# Substitutions in a nanobody against a BolA family regulator

This site on a BolA family transcriptional regulator from Pseudomonadota poses a mixed chemical problem. Hydrophobic side chains lie among charged ones on a helical surface, beside a loop and a strand with polar backbone groups. A binder has to cover the former while finding partners for the polar groups it takes out of water.

Target sequence: MSDLKYIILDKIKQNIVCENVEVNNKSHLHQHHAQSPKNNNSHFEVIISSAELKKLKIVDAHKKIYTILNEEMKNIIHSLEIKIN

Starting nanobody (VHH): QVQLVESGGGLVQPGGSLRLSCAASGRGFSKYWMNWVRQPPGKGLEWVSGIDPYGHLTVYADSVEGRFTIIRDNDKKMVYLQMTSLKTEDTAVYYCAKDKPPFGVEFSGFDSEGQGTQVTVSS

Here is the predicted structure of the unmutated complex.
Amino acid sequence: MSDLKYIILDKIKQNIVCENVEVNNKSHLHQHHAQSPKNNNSHFEVIISSAELKKLKIVDAHKKIYTILNEEMKNIIHSLEIKIN
Amino acid sequence: QVQLVESGGGLVQPGGSLRLSCAASGRGFSKYWMNWVRQPPGKGLEWVSGIDPYGHLTVYADSVEGRFTIIRDNDKKMVYLQMTSLKTEDTAVYYCAKDKPPFGVEFSGFDSEGQGTQVTVSS
């Protein structure tokens, strides 16, 4: 099962000026029916340092990331946590 | 057009908990970011928390992060705010408000779509 974190990282870098970006797949911490390997792309954390995002109100910064990841948020990602430093 | 009705407020001691509810009616609830905003006594509106249309991304004001949890149920057209570790500065009228994707919060100060629900945190 390919790790979606690399797609998330690439999309963020292509659309936001970032000093640093870290994407962590946390799906293994939240497994329902622990023997179901086909949905190991459900929970992610994004830790991002970006002067561009820091100029925005926090909700607008989150909405920008949401918009970039809209298809993944709709179809794959169950939970996304965002930390903006 | 979405109509919103807030409930679940009350009087609670510091450190206490409450769960606010927001019942939505009308069309298109599942298309909107939903938000909780609050108006402390004698102050303007303060944004508290938001949740994306699918319920997969939540965001909180620094003053409430770690204490409040926003949840939505699109089948029942409900938004909730689970509040814990309440402080006196959390005293306010709480409103839910819709937002247009992908834009910011759309409300016009105190005349949001509902009457709000009063939360009073006092010893």

Residues are numbered sequentially along each chain, not by an antibody scheme. All structures here are computational predictions, and the outcomes are computed from their interfaces rather than measured. Each round modifies the parent sequence, meaning the best design so far.

## Round 1: Trp33Val

Trp33Val, in the binder's CDR1, is predicted to bind worse than the start. The tryptophan lies against target Lys63 and Tyr66 on the helix, whereas the valine variant has no reliable docked structure. Valine is probably too short to replace the broad indole face.

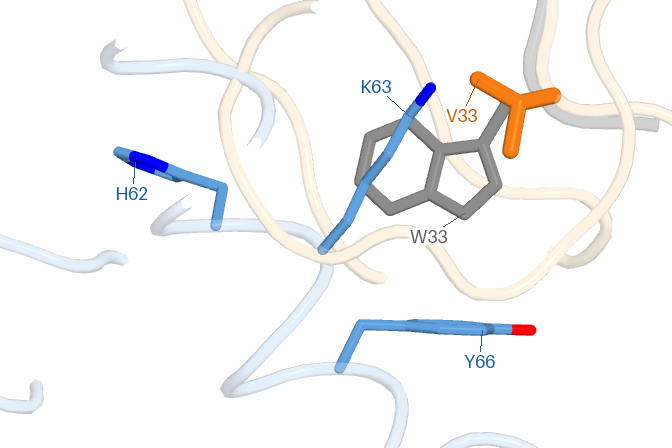
Trp33Val overlaid on the parent pose near target His62, Lys63 and Tyr66, with the old side chain gray, the new one orange and target residues blue. Each close-up shows one of several predicted models, with close polar atoms joined by dashes; the text counts only contacts that most of the models share.

## Round 2: Gly55Thr

Predicted binding is worse with Gly55Thr in CDR2. Glycine only grazes target His78, yet with threonine the complex becomes uncertain. That light contact explains little; the loop may need a backbone shape that glycine adopts easily.

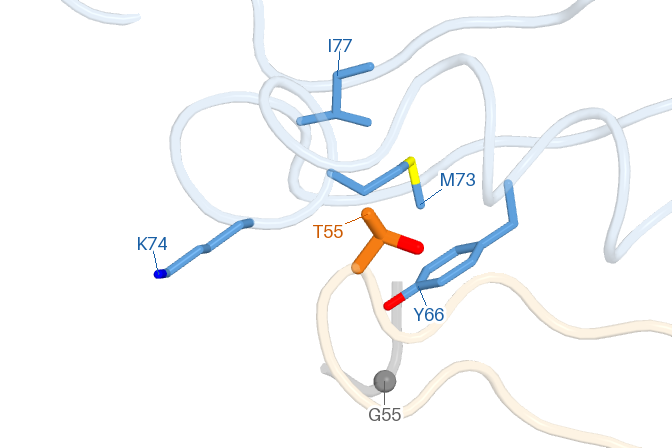
Gly55Thr overlaid on the parent pose, with target Tyr66, Met73, Lys74 and Ile77.

## Round 3: Trp33Tyr

The Trp33Tyr variant is predicted to bind worse, so tryptophan stays. Although still aromatic here, the binder cannot be placed with confidence. Together with valine, this suggests that covering target Lys63 and Tyr66 takes the larger double ring.

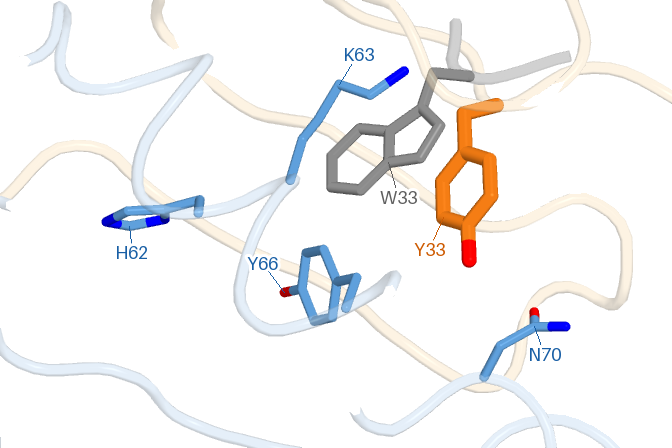
Trp33Tyr beside target His62, Lys63, Tyr66 and Asn70.

## Round 4: Val59Asn

With Val59Asn, the nanobody is predicted to bind worse. Binder Val59 rests against target Ile58, Val59 and His62, and the variant gives no dependable pose. A polar amide probably suits this largely hydrophobic patch poorly.

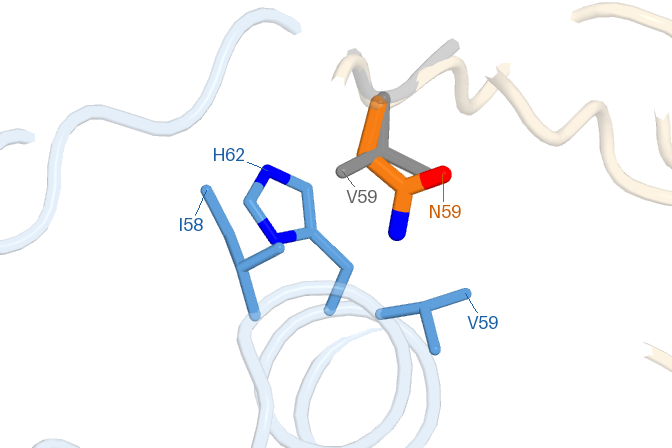
Binder Val59Asn overlaid on the parent pose, with target Ile58, Val59 and His62.

## Round 5: His56Lys

His56Lys in CDR2 is predicted to bind better and gives the new parent sequence. Like histidine, lysine hydrogen bonds to the backbone of target Met73 and Ile77, contacts Ile77 and His78, and pairs its own backbone with that of Leu80. It also adds packing against Met73, perhaps because its flexible chain fits more closely.

Elsewhere, binder Asp52 gains a hydrogen bond to target Tyr66, and binder Phe107 meets target Val59.

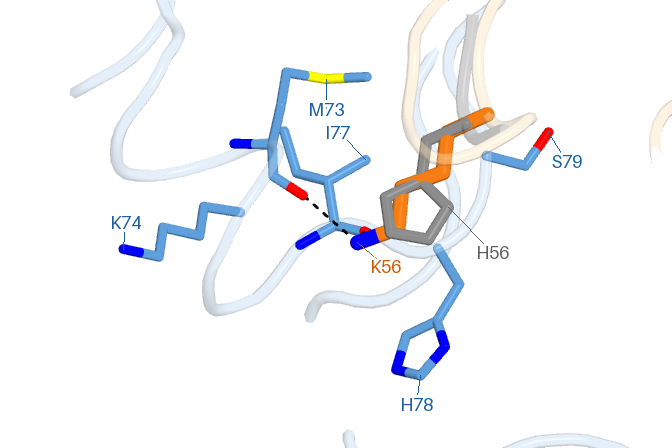
His56Lys among target Met73, Lys74, Ile77, His78 and Ser79.

## Round 6: Val105Leu/Phe107Pro

The CDR3 pair Val105Leu/Phe107Pro is predicted to bind better, and both are carried forward. Position 105 loses a faint contact with target Asp60. Phe107 packs against target Val59 and Asp60 and makes a backbone hydrogen bond to the latter, while proline merely brushes Asp60. These losses do not explain the gain, and neither substitution can be credited alone.

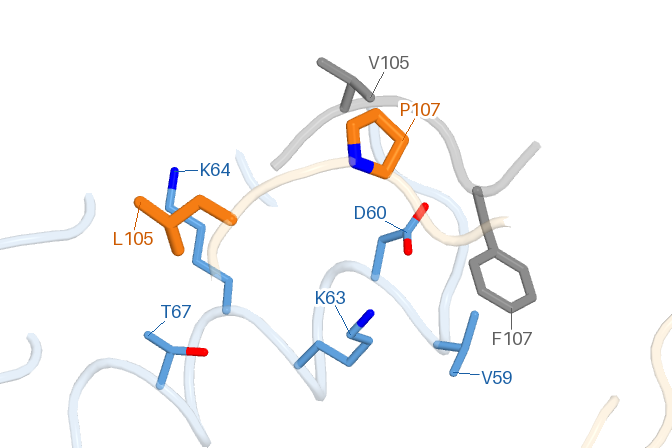
Val105Leu/Phe107Pro with target Val59, Asp60, Lys63, Lys64 and Thr67.

## Round 7: Pro101Gly

Pro101Gly in CDR3 improves predicted binding and joins the parent sequence. Proline just reaches target Lys63, and glycine makes no consistent contact. The benefit may be indirect, with a freer backbone letting the loop settle differently.

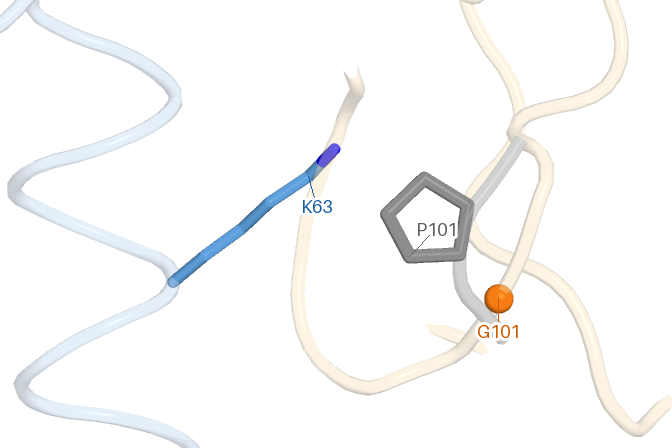
Pro101Gly near target Lys63.

## Round 8: Leu57Ile

Leu57Ile is predicted to bind far worse. Binder Leu57 sits between helix and strand, against target His62, Tyr66, Leu80 and Ile82. Isoleucine keeps those neighbours and adds Met73, and binder Trp33 reaches target His62, but binder Asp52 loses its hydrogen bond to target Tyr66. Branching nearer the backbone may distort the fit despite the extra contacts.

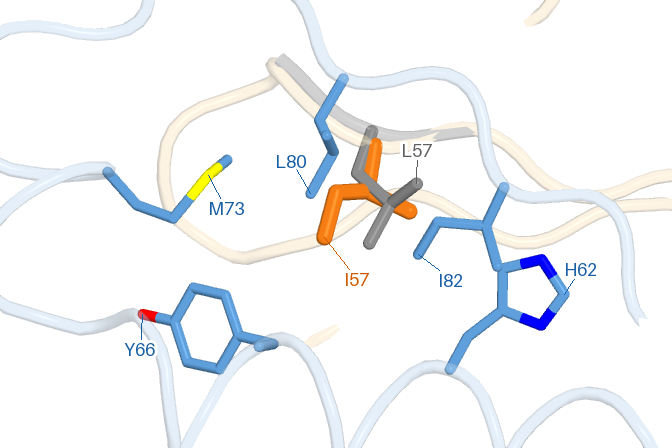
Leu57Ile among target His62, Tyr66, Met73, Leu80 and Ile82.

## Round 9: Asp99Met

Much worse binding is predicted for Asp99Met, at the base of CDR3. Aspartate forms a salt bridge with target Lys63, which neutral methionine cannot make. No reliable pose emerges, plausibly because the lysine loses its countercharge.

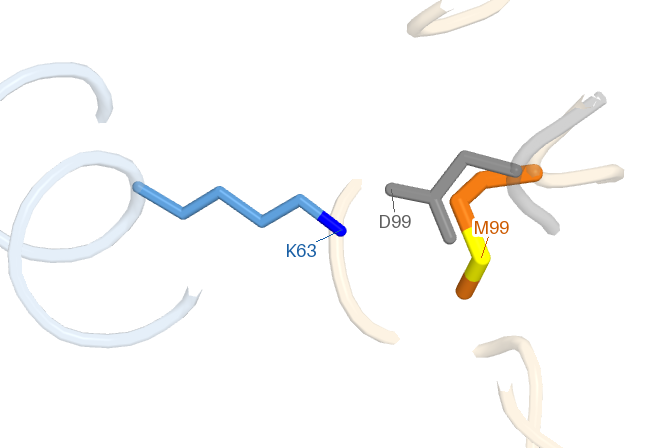
Asp99Met overlaid on the parent pose, with target Lys63.

## Round 10: Leu57Ala

Leu57Ala is also predicted to bind far worse, and its placement is uncertain. A methyl group probably leaves the space among target His62, Tyr66, Leu80 and Ile82 unfilled. With the isoleucine result, this implies that both volume and shape matter.

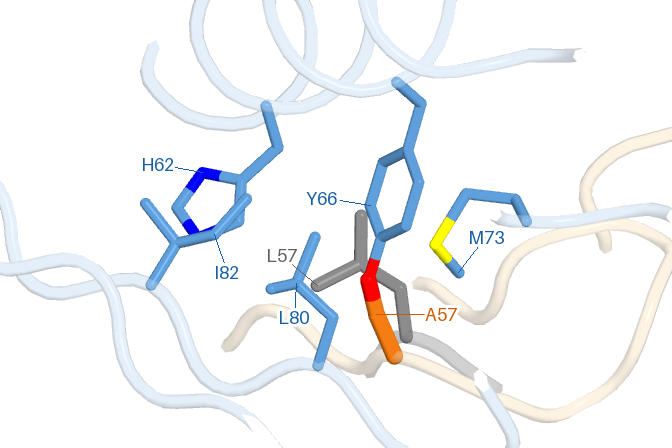
Leu57Ala with target His62, Tyr66, Met73, Leu80 and Ile82.

## Round 11: Leu105Thr

The Leu105Thr variant is predicted to bind better and becomes the parent sequence. Neither residue touches the target consistently, though binder Tyr54 gains packing against target Met73. A smaller, more polar side chain may suit this CDR3 position, but direct contacts offer no explanation.

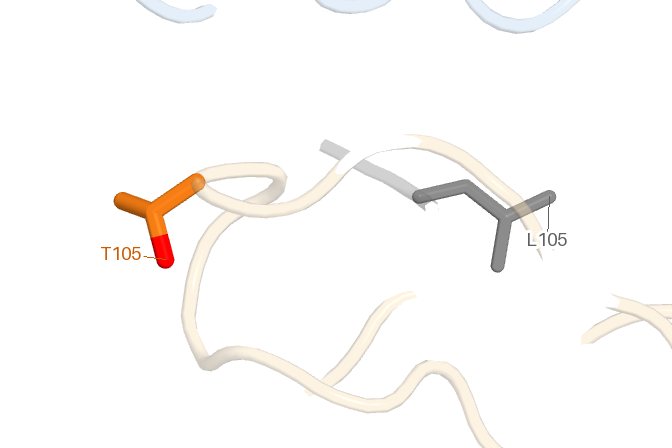
Leu105Thr with the old binder overlaid on the new pose and no target residue near enough to draw.

## Round 12: Gly104Ala

Gly104Ala in CDR3 makes predicted binding far worse. Glycine skims target Lys63 and Thr67; alanine keeps only the light touch on Lys63, and binder Tyr54 loses target Met73. Such a large cost for a methyl group suggests a constraint on loop shape.

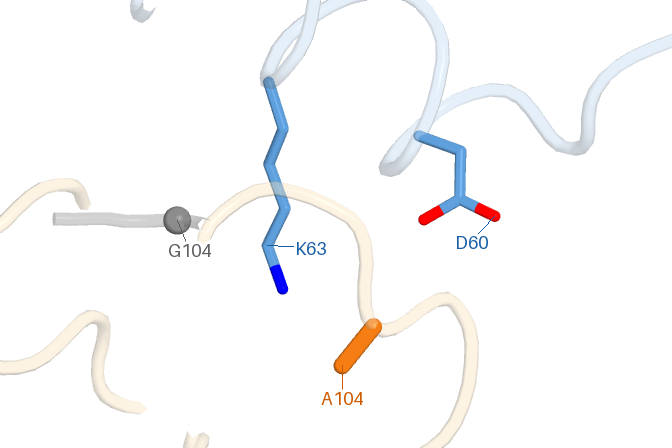
Gly104Ala near target Asp60 and Lys63, with the old binder overlaid on the new pose.

## Round 13: Gly104Arg

Gly104Arg is likewise predicted to bind much worse. Arginine finds no lasting contact to replace glycine's slight ones, and binder Ser108 loses its hydrogen bond to target Lys63. Since small and large side chains both hurt, the loop may depend on glycine's backbone freedom.

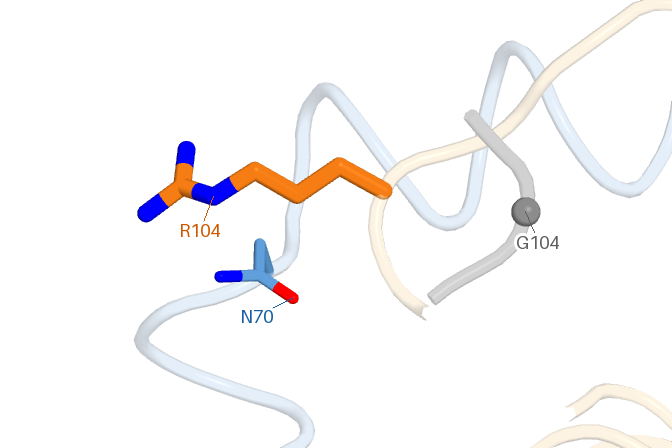
Gly104Arg near target Asn70, with the old binder overlaid on the new pose.

## Round 14: Val59Arg/Gly104Val

Together, Val59Arg/Gly104Val are predicted to bind far worse, with no trustworthy pose. Arginine brings bulk and charge to the patch of target Ile58, Val59 and His62, while valine replaces the glycine near target Lys63 and Thr67. Earlier rounds make either a plausible cause, and their effects cannot be separated.

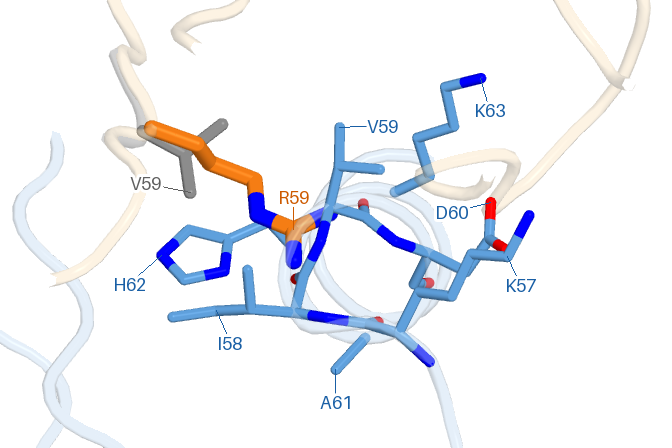
Binder Val59Arg overlaid on the parent pose, with target residues Lys57 through Lys63.

## Round 15: Phe103Gly/Thr105Leu

The prediction for Phe103Gly/Thr105Leu is much worse binding. Position 103 loses slight contacts with target Tyr66 and Thr67, and 105 still has no steady partner. Binder Trp33 trades target Val59 for His62, binder Asp52 loses its bond to target Tyr66, and binder Tyr54 leaves target Met73. Thr105Leu reverses an earlier gain, so the loss cannot be assigned to Phe103Gly alone.

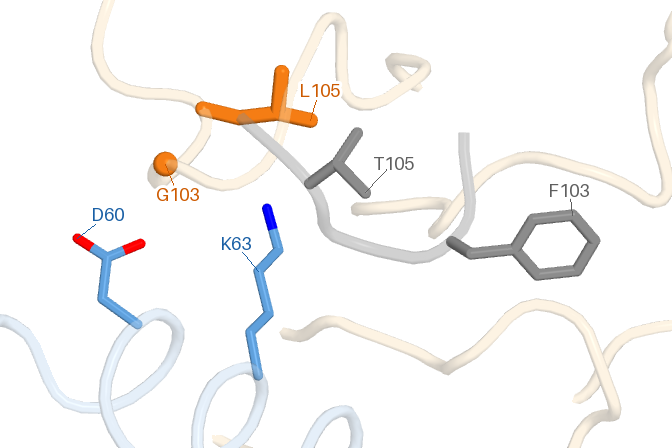
Phe103Gly/Thr105Leu near target Asp60 and Lys63, with the old binder overlaid on the new pose.

## Round 16: Lys56Tyr

Lys56Tyr is predicted to bind far worse. Tyrosine retains the packing against target Met73, Ile77 and His78 and the backbone pairing with Leu80, but loses the hydrogen bonds to the backbone of Met73 and Ile77. Histidine and lysine both make these, so a well-placed donor appears important.

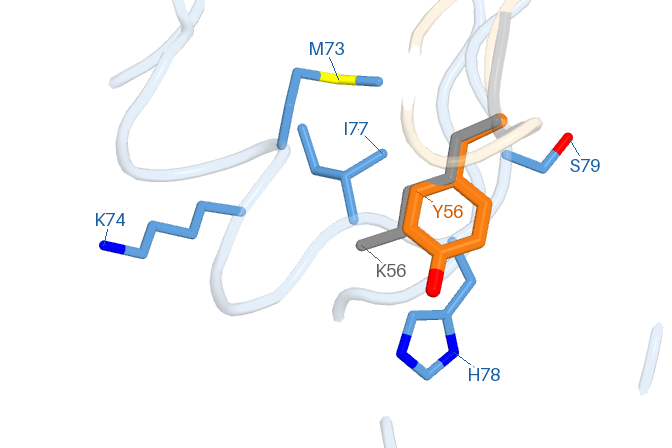
Lys56Tyr among target Met73, Lys74, Ile77, His78 and Ser79.

## Round 17: Pro107Arg

Predicted binding worsens with Pro107Arg. Arginine adds a glancing contact with target Leu56 to proline's with Asp60 and Lys63, but forms no salt bridge. Binder Trp33 gains target His62, while binder Ser108 loses its hydrogen bond to target Lys63. Proline may help hold that neighbouring serine in place.

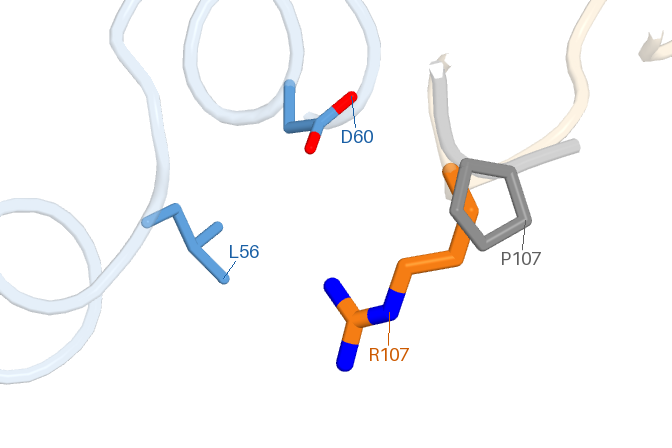
Pro107Arg beside target Leu56 and Asp60.

## Round 18: Val59Thr

Val59Thr is predicted to bind worse, leaving the parent sequence unchanged. Threonine keeps target His62 but loses target Ile58 and Val59, and binder Leu57 parts from target His62. Because threonine is shaped much like valine, polarity is the likely problem, as with asparagine.

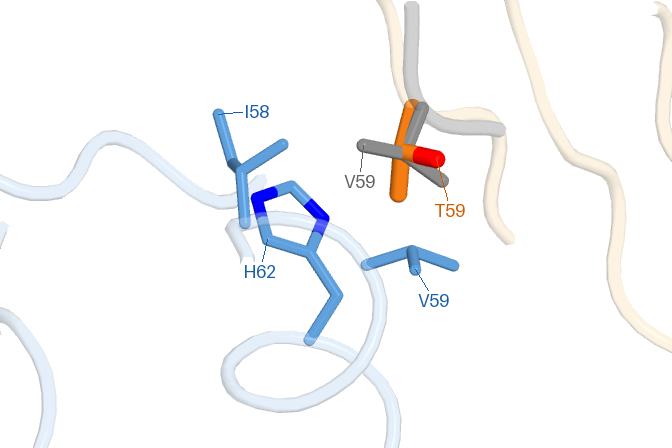
Binder Val59Thr against target Ile58, Val59 and His62.

## The resulting design: His56Lys/Pro101Gly/Val105Thr/Phe107Pro

The best design is that of round 11. It is predicted to bind far better than the start, and its interface is modelled with confidence.

Final sequence: QVQLVESGGGLVQPGGSLRLSCAASGRGFSKYWMNWVRQPPGKGLEWVSGIDPYGKLTVYADSVEGRFTIIRDNDKKMVYLQMTSLKTEDTAVYYCAKDKGPFGTEPSGFDSEGQGTQVTVSS

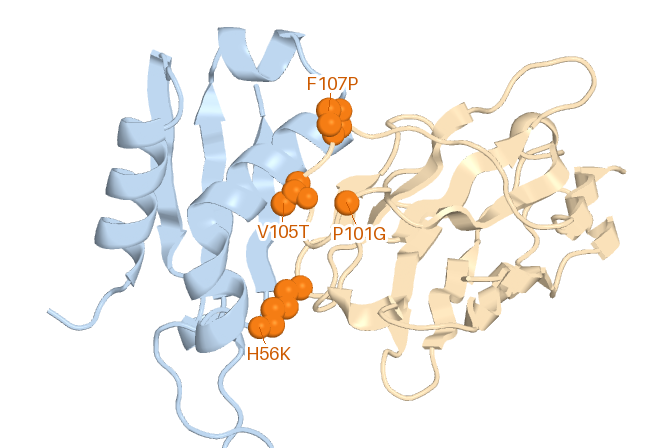
The whole final complex, with the target pale blue, the binder pale orange and side chains that differ from the start as orange spheres.

## What this target wants from a binder

The predictions favor a closely fitted hydrophobic core: tryptophan at binder position 33 over the helix, leucine at 57 between helix and strand, and valine at 59, which shares target Ile58 and Val59 with binder Trp47. Binder Asp52, Pro53 and Tyr54 gather around target Tyr66, although these positions, like 47, remain untested.

Around that core, they favor specific polar partners: lysine at 56 for the target's backbone, aspartate at 99 for target Lys63, and a CDR3 that lets Ser108 hydrogen bond to target Lys57, Asp60 and Lys63. That loop fares best with glycines at 101 and 104, threonine at 105 and proline at 107, despite their scant contact with the target.

The predictions argue against shrinking 33, shortening or rebranching 57, making 59 polar, removing the hydrogen bonds at 56 or the charge at 99, and adding side chains at 55 or 104.